Mutating an antibody Fv against a DUF7352 domain

The starting design is an antibody Fv set against a DUF7352 domain-containing protein from Oceanospirillaceae.

Target: MKAIHKYRLEASESLSILHLRQGFRIVRFEYLVAERGLFLWVEEPLRADIPQVEVAFKVALTGKPVAMHYEYRDTALDPFGGEGYHLYQVKEKAAYQALQPAA

Starting design: VH: DVKLVESGGGLVKLGGSLKLSCAASGFTFLIYDLSWVRQTPEKRLELVAVIKAEDGKTYYPDTVKGRFTISRDNAQNTLYLQMSSLKSEDTALYYCARAPHNGVWFVDYWGQGTTLTVSS VL: DVVMTQTPLSLPVSLGDQASISCRSSQSLLSKNGIQTLHWYLQKPGQSPKLLIYKATERFSGVPDRFSGSGSGTDFTLKISRVEAEDLGVYFCSQSIGNTLTFGGGTKLEIK

Predicted complex (target, then binder):
Amino acid sequence: MKAIHKYRLEASESLSILHLRQGFRIVRFEYLVAERGLFLWVEEPLRADIPQVEVAFKVALTGKPVAMHYEYRDTALDPFGGEGYHLYQVKEKAAYQALQPAA
Amino acid sequence: DVKLVESGGGLVKLGGSLKLSCAASGFTFLIYDLSWVRQTPEKRLELVAVIKAEDGKTYYPDTVKGRFTISRDNAQNTLYLQMSSLKSEDTALYYCARAPHNGVWFVDYWGQGTTLTVSS
Amino acid sequence: DVVMTQTPLSLPVSLGDQASISCRSSQSLLSKNGIQTLHWYLQKPGQSPKLLIYKATERFSGVPDRFSGSGSGTDFTLKISRVEAEDLGVYFCSQSIGNTLTFGGGTKLEIK
Repeated sequence: MKAIHKYRLEASESLSILHLRQGFRIVRFEYLVAERGLFLWVEEPLRADIPQVEVAFKVALTGKPVAMHYEYRDTALDPFGGEGYHLYQVKEKAAYQALQPAA
Repeated sequence: DVKLVESGGGLVKLGGSLKLSCAASGFTFLIYDLSWVRQTPEKRLELVAVIKAEDGKTYYPDTVKGRFTISRDNAQNTLYLQMSSLKSEDTALYYCARAPHNGVWFVDYWGQGTTLTVSS
Repeated sequence: DVVMTQTPLSLPVSLGDQASISCRSSQSLLSKNGIQTLHWYLQKPGQSPKLLIYKATERFSGVPDRFSGSGSGTDFTLKISRVEAEDLGVYFCSQSIGNTLTFGGGTKLEIK
């Protein structure tokens, strides 16, 4: 079995960290006016034997730099202006996985 | 489990220096912002320093700015606090703290603390 | 600077009572992104602080549902529906608007 879960994210100077089941899939990244926030929908396996992993995201404003190895995933637009929120996944997993085993 | 273990506290003379360490385990160290928070003898909690994961930028309140330096070693999973020009008001229990960011900056896990006592 | 004021300073209770702790800030803690940047911690005797509630209303992992947070802007409340012995200790609120982190003075929850 699998389900889509909803997570609140923020545009900030820091990484957003989620605990997601391995095999997750990003479905949608949107700004919701009614909730005044950025949200990420993620499809995840529900099997108990599938481990959770730490997944880091950067939400960057248009024109703000991100590291070259971050993987672009989606963009959410402010419905009232030209502001774009760009979602990147931190993809140095091989390097940091070698230093830190999954919890 | 998330584990943060501080060390290096002790008795130091006014104007002296001391370096605290925090050994971290149970999480992916390099992706978390980290901090030092102290608890005074009056039990007040005060932020001492923050270091960001992504760019290594640091933040200090005015009470310690210029005297304290936070640093991290991602290869050793260790957080440091270098303290100099110590004052009596720096006497406190110093906690290593993990500071994830999910839209706001907050501390989610604390170490046990290491005590600094500044004497005349 | 943001000033955090907690009341009461001491809250004597009997086990099983409801308890309510207030935190007030000198300025709004609502972030540009619509988040209440207010958090609650419990420090049990002889222990380090532990996170209970973040973003005013979100229970941290492993926190029982008898703890609830509410409020917005400058006025926030932590409620404990039925106090248990393990809930005794000092409760701190904190704010994290901008790049600052400041704490309230604490509320000691203790047995009558």

Numbering runs sequentially along each chain, without an antibody scheme. The structures and binding changes described here are a computational model's predictions, not observations.

The heavy chain makes most of the contacts. In CDR-H1, T28 and Y32 hydrogen-bond to target E54, I31 and Y32 lie against target I17, and D33 hydrogen-bonds to target S14. CDR-H2 reaches target E13, L15, K58 and Y70, while CDR-H3 meets the target loop at S12 and S14. Light-chain N33 and I35 cover target R8 and E10. Each variant is compared with the parent sequence, the best design up to that point.

1. Heavy-chain G103->R adds a long, charged side chain to CDR-H3, where glycine only grazes target E10. Predicted affinity decreases. The model finds no reliable pose, so the result is unexplained, but a nearby glutamate evidently does not guarantee a useful salt bridge.

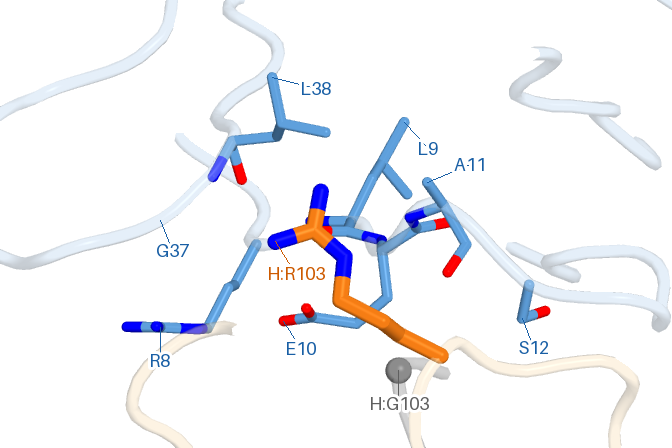
Heavy-chain G103->R overlaid on the parent pose near target R8, L9 and E10, with the old side chain gray, the new one orange and target residues blue. These views use one predicted model apiece and draw its polar contacts as dashes; some don't hold up in repeat predictions, and the text doesn't count them.

2. Heavy-chain T28->F, F29->D and N102->T come with light-chain L30->M. T28 hydrogen-bonds to target E54 and rests on target Y96, while F29 has no stable contact. N102 brushes target R8, L9, I17 and L18, and light-chain L30 brushes target R36. The variant is less likely to bind, by the model. Its placement is uncertain, and no single mutation can be blamed.

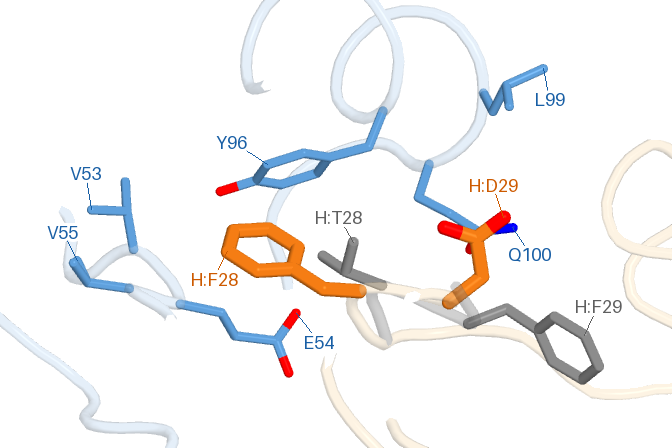
Heavy-chain T28->F and F29->D overlaid on the parent pose near target E54 and Y96.

3. Heavy-chain F29->L, alone, shrinks a CDR-H1 residue with no lasting target contact. The calculation disfavors it and gives no dependable pose. Phenylalanine here commonly points into the antibody's core, so it may support the loop from behind.

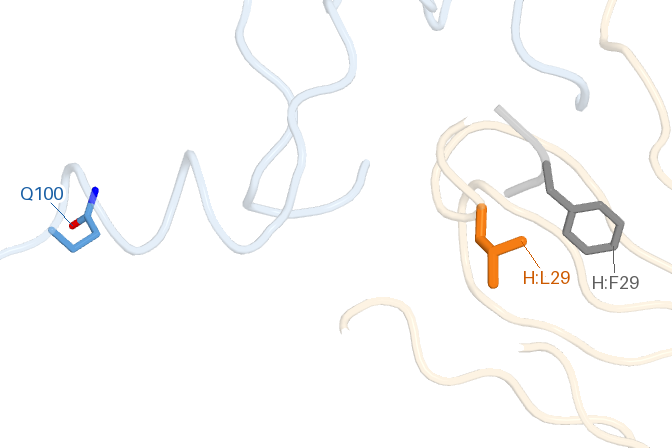
Heavy-chain F29->L, with target Q100.

4. Heavy-chain F29->L is combined with Y32->N, H101->I and G103->H. Y32 lies against target I17 and hydrogen-bonds to target E54; H101 hydrogen-bonds to target S12 and touches S14. F29 and G103 make little or no contact. This variant scores below the parent sequence, with no clear binding geometry. Losing two hydrogen-bonding rings could matter, although F29->L is already unfavorable by itself.

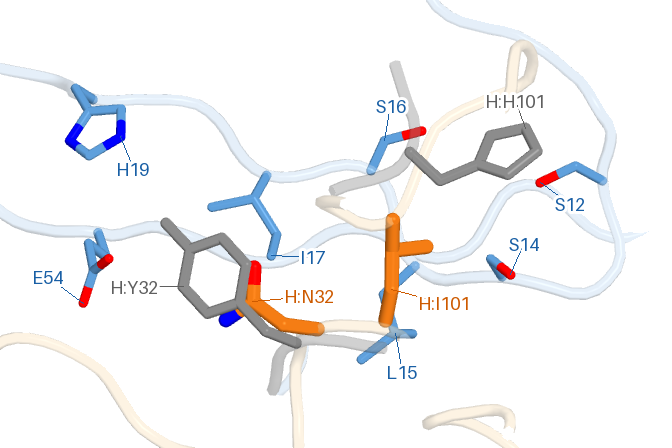
Heavy-chain H101->I and Y32->N overlaid on the parent pose near target S12, S14, I17 and E54.

5. Heavy-chain K52->L removes a charge from CDR-H2, where lysine lies against target E13 without a salt bridge. Predicted affinity increases greatly, and this becomes the parent sequence. Leucine keeps the contact, heavy-chain K57 now forms a salt bridge with target E13, and heavy-chain N102 meets target S16. Heavy-chain H101 loses its packing on target S14, as does light-chain I35 on target R8. Leucine probably covers the glutamate's carbon stem without the cost of partly burying a charge.

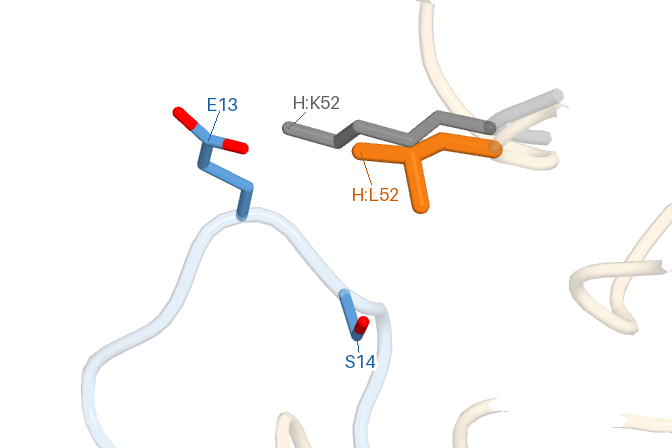
Heavy-chain K52->L beside target E13 and S14.

6. Heavy-chain I51->L, Y59->W and G103->V accompany light-chain N99->L. Y59 hydrogen-bonds to target E13, which N99 skims; G103 skims target S12 and S14, and I51 has no stable contact. The set is expected to reduce affinity sharply. No trustworthy complex emerges, so the loss of the tyrosine hydroxyl is only one candidate cause.

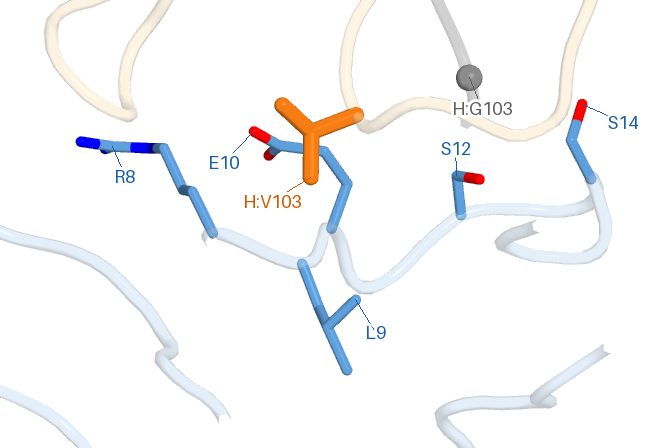
Heavy-chain G103->V overlaid on the parent pose near target E10, S12 and S14.

7. The heavy chain receives E54->D, A99->I, P100->F and N102->Y. Heavy-chain E54 touches target L15, forms a salt bridge with target K58 and hydrogen-bonds to target Y70. A99 has no steady contact, P100 grazes target S14, and N102 lies against target E10 and S16. The calculation strongly favors this variant, which becomes the parent sequence.

The shorter D54 keeps the glutamate's interactions, and F100 reaches target I17, while I99 and Y102 show no consistent contact here. Heavy-chain I31, Y59 and H101 gain packing on target E54, E13 and S14, respectively, and light-chain N33 loses its backbone hydrogen bond to target R8. Covering target I17 with an aromatic ring plausibly helps, but the credit belongs to the set.

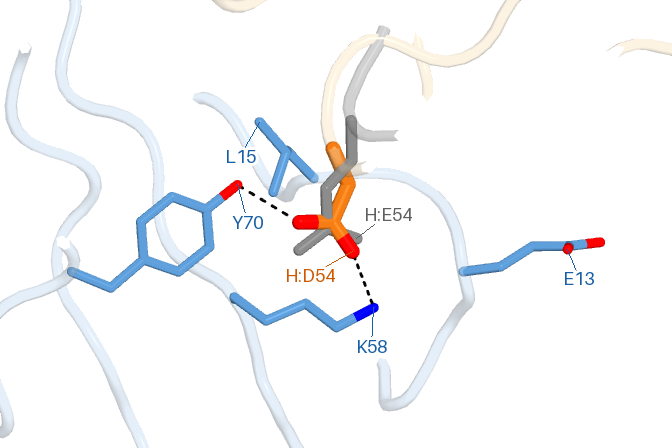
Heavy-chain E54->D among target L15, K58 and Y70.

8. Heavy-chain I31->L moves the branch point of a side chain resting on target I17, E54 and A56. Predicted affinity decreases. Leucine keeps target A56 and reaches V90, but leaves I17 and E54. Since the two side chains are similarly hydrophobic, shape probably matters, particularly for covering target I17.

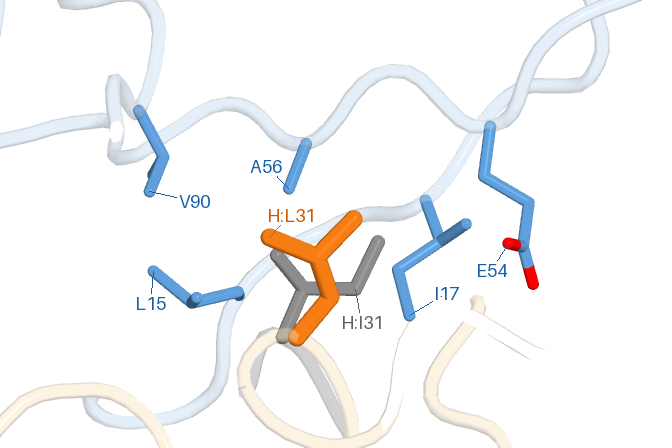
Heavy-chain I31->L among target I17, E54, A56 and V90.

9. Heavy-chain T28->Y, I31->V, A53->D and D54->E alter two loops. T28 hydrogen-bonds to target E54, I31 covers target I17, E54 and A56, A53 grazes target L15, and D54 engages target L15, K58 and Y70. The variant scores far below the parent sequence and has no settled pose. A charge beside hydrophobic target L15 may be costly, though it is not tested alone.

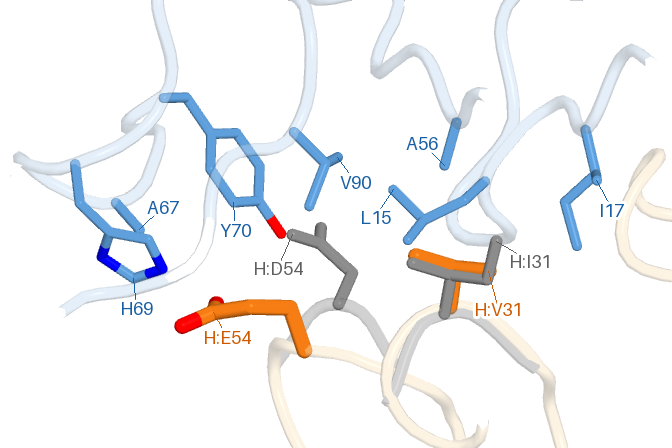
Heavy-chain D54->E and I31->V overlaid on the parent pose near target L15, I17, A56 and Y70.

10. Heavy-chain F27->R, I31->V, H101->N and W105->F come together. F27 brushes target E54, I31 sits on the target patch around I17, and H101 and W105 hydrogen-bond to target S12 and S14, respectively. By the model, binding becomes much less likely, and the arrangement is unresolved. Phenylalanine lacks tryptophan's hydrogen-bond donor, which is one possible contributor.

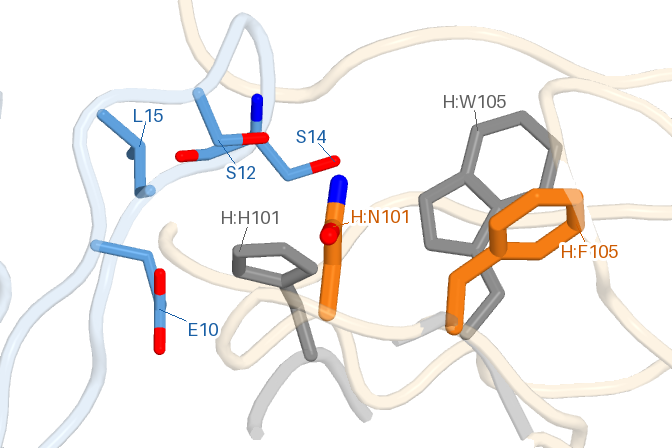
Heavy-chain H101->N and W105->F overlaid on the parent pose near target S12 and S14.

11. The heavy chain takes F27->Y, A53->K, D54->L and G103->I. F27, A53 and G103 lightly touch target E54, L15 and E10, respectively, while D54 pairs with target K58 and Y70. Predicted affinity decreases steeply, with no credible pose. Leucine can make neither of the aspartate's polar bonds, and position 53 again carries a charge, but these effects cannot be separated.

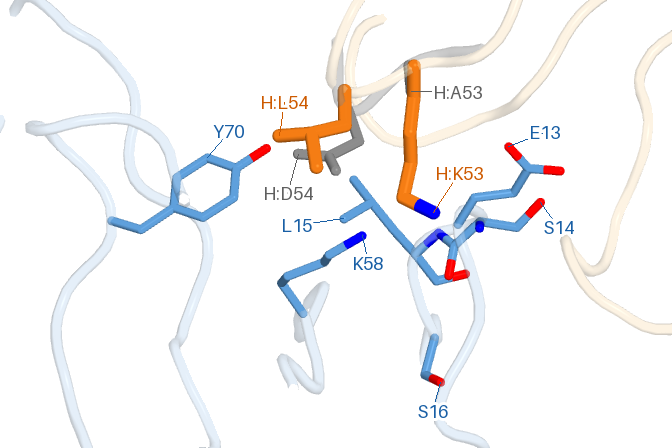
Heavy-chain D54->L and A53->K overlaid on the parent pose near target L15, K58 and Y70.

12. Heavy-chain Y32->K replaces the ring that lies against target I17 and E54 and hydrogen-bonds to the latter. The calculation heavily disfavors it. Lysine still touches target I17 and forms a salt bridge with target E54, and light-chain N33 regains its bond to target R8. However, heavy-chain T28 and I31 lose their hold on target E54. The rigid ring seems to organize this patch in a way that a flexible, charged side chain cannot.

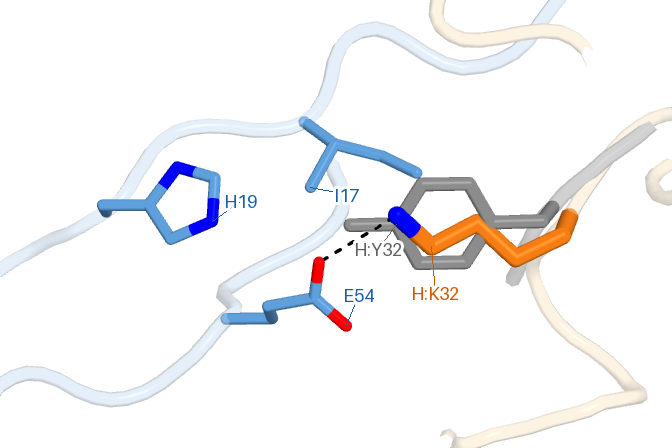
Heavy-chain Y32->K near target I17, H19 and E54.

13. Heavy-chain G103->L adds a hydrophobic side chain where glycine just reaches target E10. It is expected to enhance affinity and is carried into the parent sequence. Leucine settles against target R8, L9 and E10, while heavy-chain I31 and Y59 lose their packing on target E54 and E13. It probably fills space along that loop. Bulk alone may not suffice: arginine scored poorly in the starting design, and histidine, valine and isoleucine appeared only in unfavorable combinations.

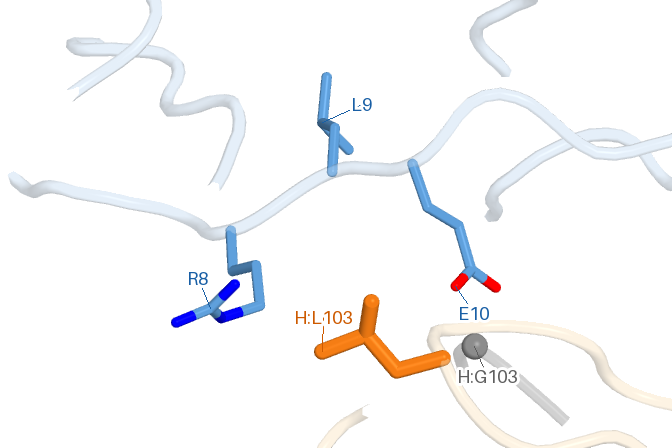
Heavy-chain G103->L beside target R8, L9 and E10.

14. Heavy-chain F100->Y adds a hydroxyl to the ring resting on target I17 and H19. Predicted affinity is about unchanged, so F100 stays. Tyrosine keeps both contacts and hydrogen-bonds to the backbone of target I17. That bond may only repay the cost of displacing water.

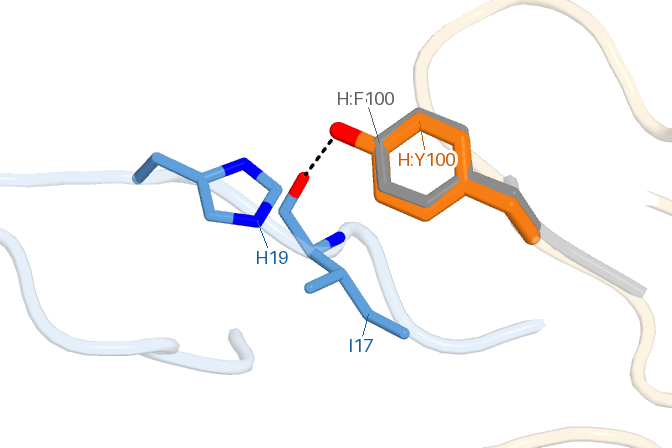
Heavy-chain F100->Y with target I17 and H19.

15. Heavy-chain T28->Y, now alone, replaces a residue that hydrogen-bonds to target E54 through both backbone and side chain. The variant scores level with the parent sequence and is not kept. Tyrosine gives up both bonds and leans on target E92. Those bonds appear replaceable, and this mutation alone is unlikely to explain variant 9.

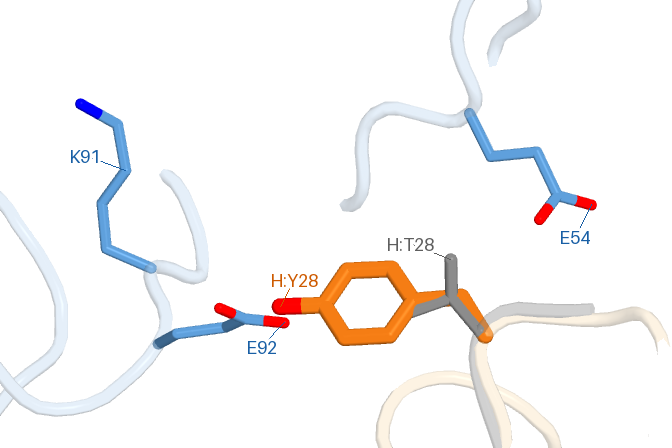
Heavy-chain T28->Y near target E54, K91 and E92.

16. Heavy-chain F27->Y, L30->V, F100->Y and L103->T are combined. F27 grazes target E54, L30 touches target E92, F100 covers target I17 and H19, and L103 lies along target R8, L9 and E10. The calculation shows no real preference, and the parent sequence stands. Y27 still grazes, V30 loses contact, Y100 repeats its bond to the target backbone, and T103 retains only target R8. Leucine at 103 thus seems not to be essential, although gains and losses may cancel.

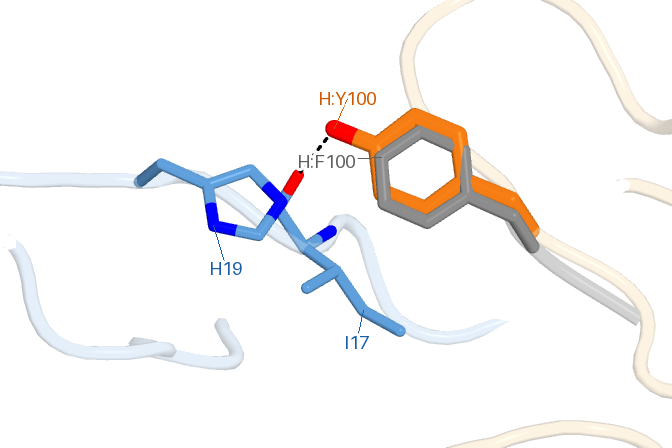
Heavy-chain F100->Y beside target I17 and H19.

17. Heavy-chain I31->F enlarges the residue now covering target I17 and A56. Expected affinity holds steady, and I31 is retained. Phenylalanine keeps both partners and adds target E54, V55 and V90, while heavy-chain A53 closes on target L15. Unlike leucine, it preserves the target I17 contact, which may be why it is tolerated; the extra contacts bring no predicted gain.

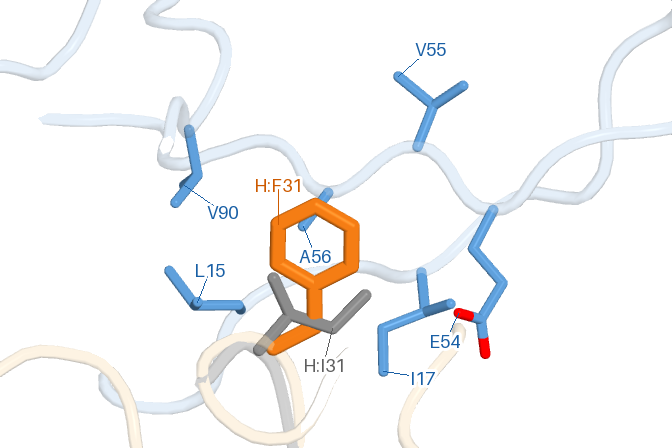
Heavy-chain I31->F among target I17, E54, V55, A56 and V90.

18. Heavy-chain K57->H replaces the lysine in a salt bridge with target E13. The model finds binding about equally likely, and K57 remains. Histidine makes no lasting contact, while heavy-chain D54 gains a backbone hydrogen bond to target Y70. Either this compensates or the salt bridge is worth little, suggesting that it is not the main benefit of K52->L.

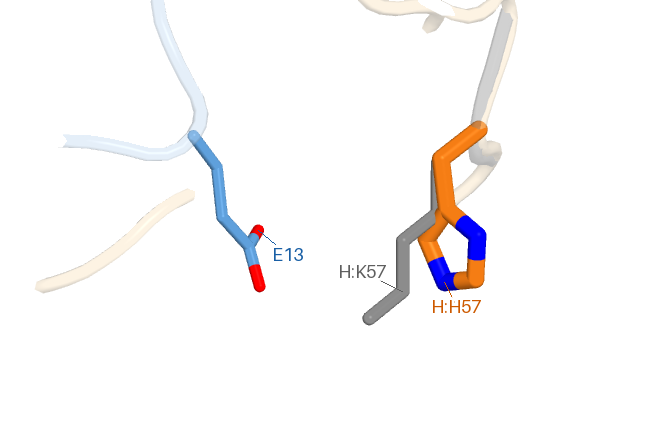
Heavy-chain K57->H near target E13.

The best design overall is variant 13, carrying heavy-chain K52->L, E54->D, A99->I, P100->F, N102->Y and G103->L. Its predicted affinity is far above that of the starting design.

Final design: VH: DVKLVESGGGLVKLGGSLKLSCAASGFTFLIYDLSWVRQTPEKRLELVAVILADDGKTYYPDTVKGRFTISRDNAQNTLYLQMSSLKSEDTALYYCARIFHYLVWFVDYWGQGTTLTVSS VL: DVVMTQTPLSLPVSLGDQASISCRSSQSLLSKNGIQTLHWYLQKPGQSPKLLIYKATERFSGVPDRFSGSGSGTDFTLKISRVEAEDLGVYFCSQSIGNTLTFGGGTKLEIK

Its interface is modelled with confidence. Here heavy-chain H101 hydrogen-bonds to target E10 and to the backbone of target L15 and I17. Heavy-chain Y102 bonds to the backbone of target R8 and lies against target R8 and L18.

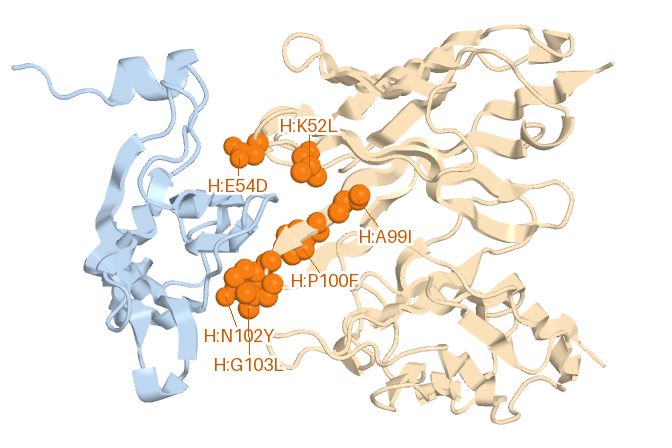
The final complex, with the target pale blue, the binder pale orange and side chains that differ from the start as orange spheres.

For this target, the predictions favor hydrophobic cover with well-placed polar bonds around it. Target I17 is best met by heavy-chain Y32, isoleucine or phenylalanine at 31, and an aromatic ring at 100. Target E13 prefers leucine to lysine at heavy-chain 52, and the R8 to E10 stretch prefers leucine to glycine at heavy-chain 103. Every favored design keeps an acid at heavy-chain 54 for target K58 and Y70, along with heavy-chain D33, H101 and W105 for the loop around target S14, although none of these is tested alone. Heavy-chain 28 and 57 allow some freedom.

The predictions argue against lysine at heavy-chain 32, arginine at 103 and leucine at 29 or 31, and more tentatively against a charge at 53. Above all, an acidic target residue is not sufficient reason to place a positive charge beside it: here, fit appears to count for more.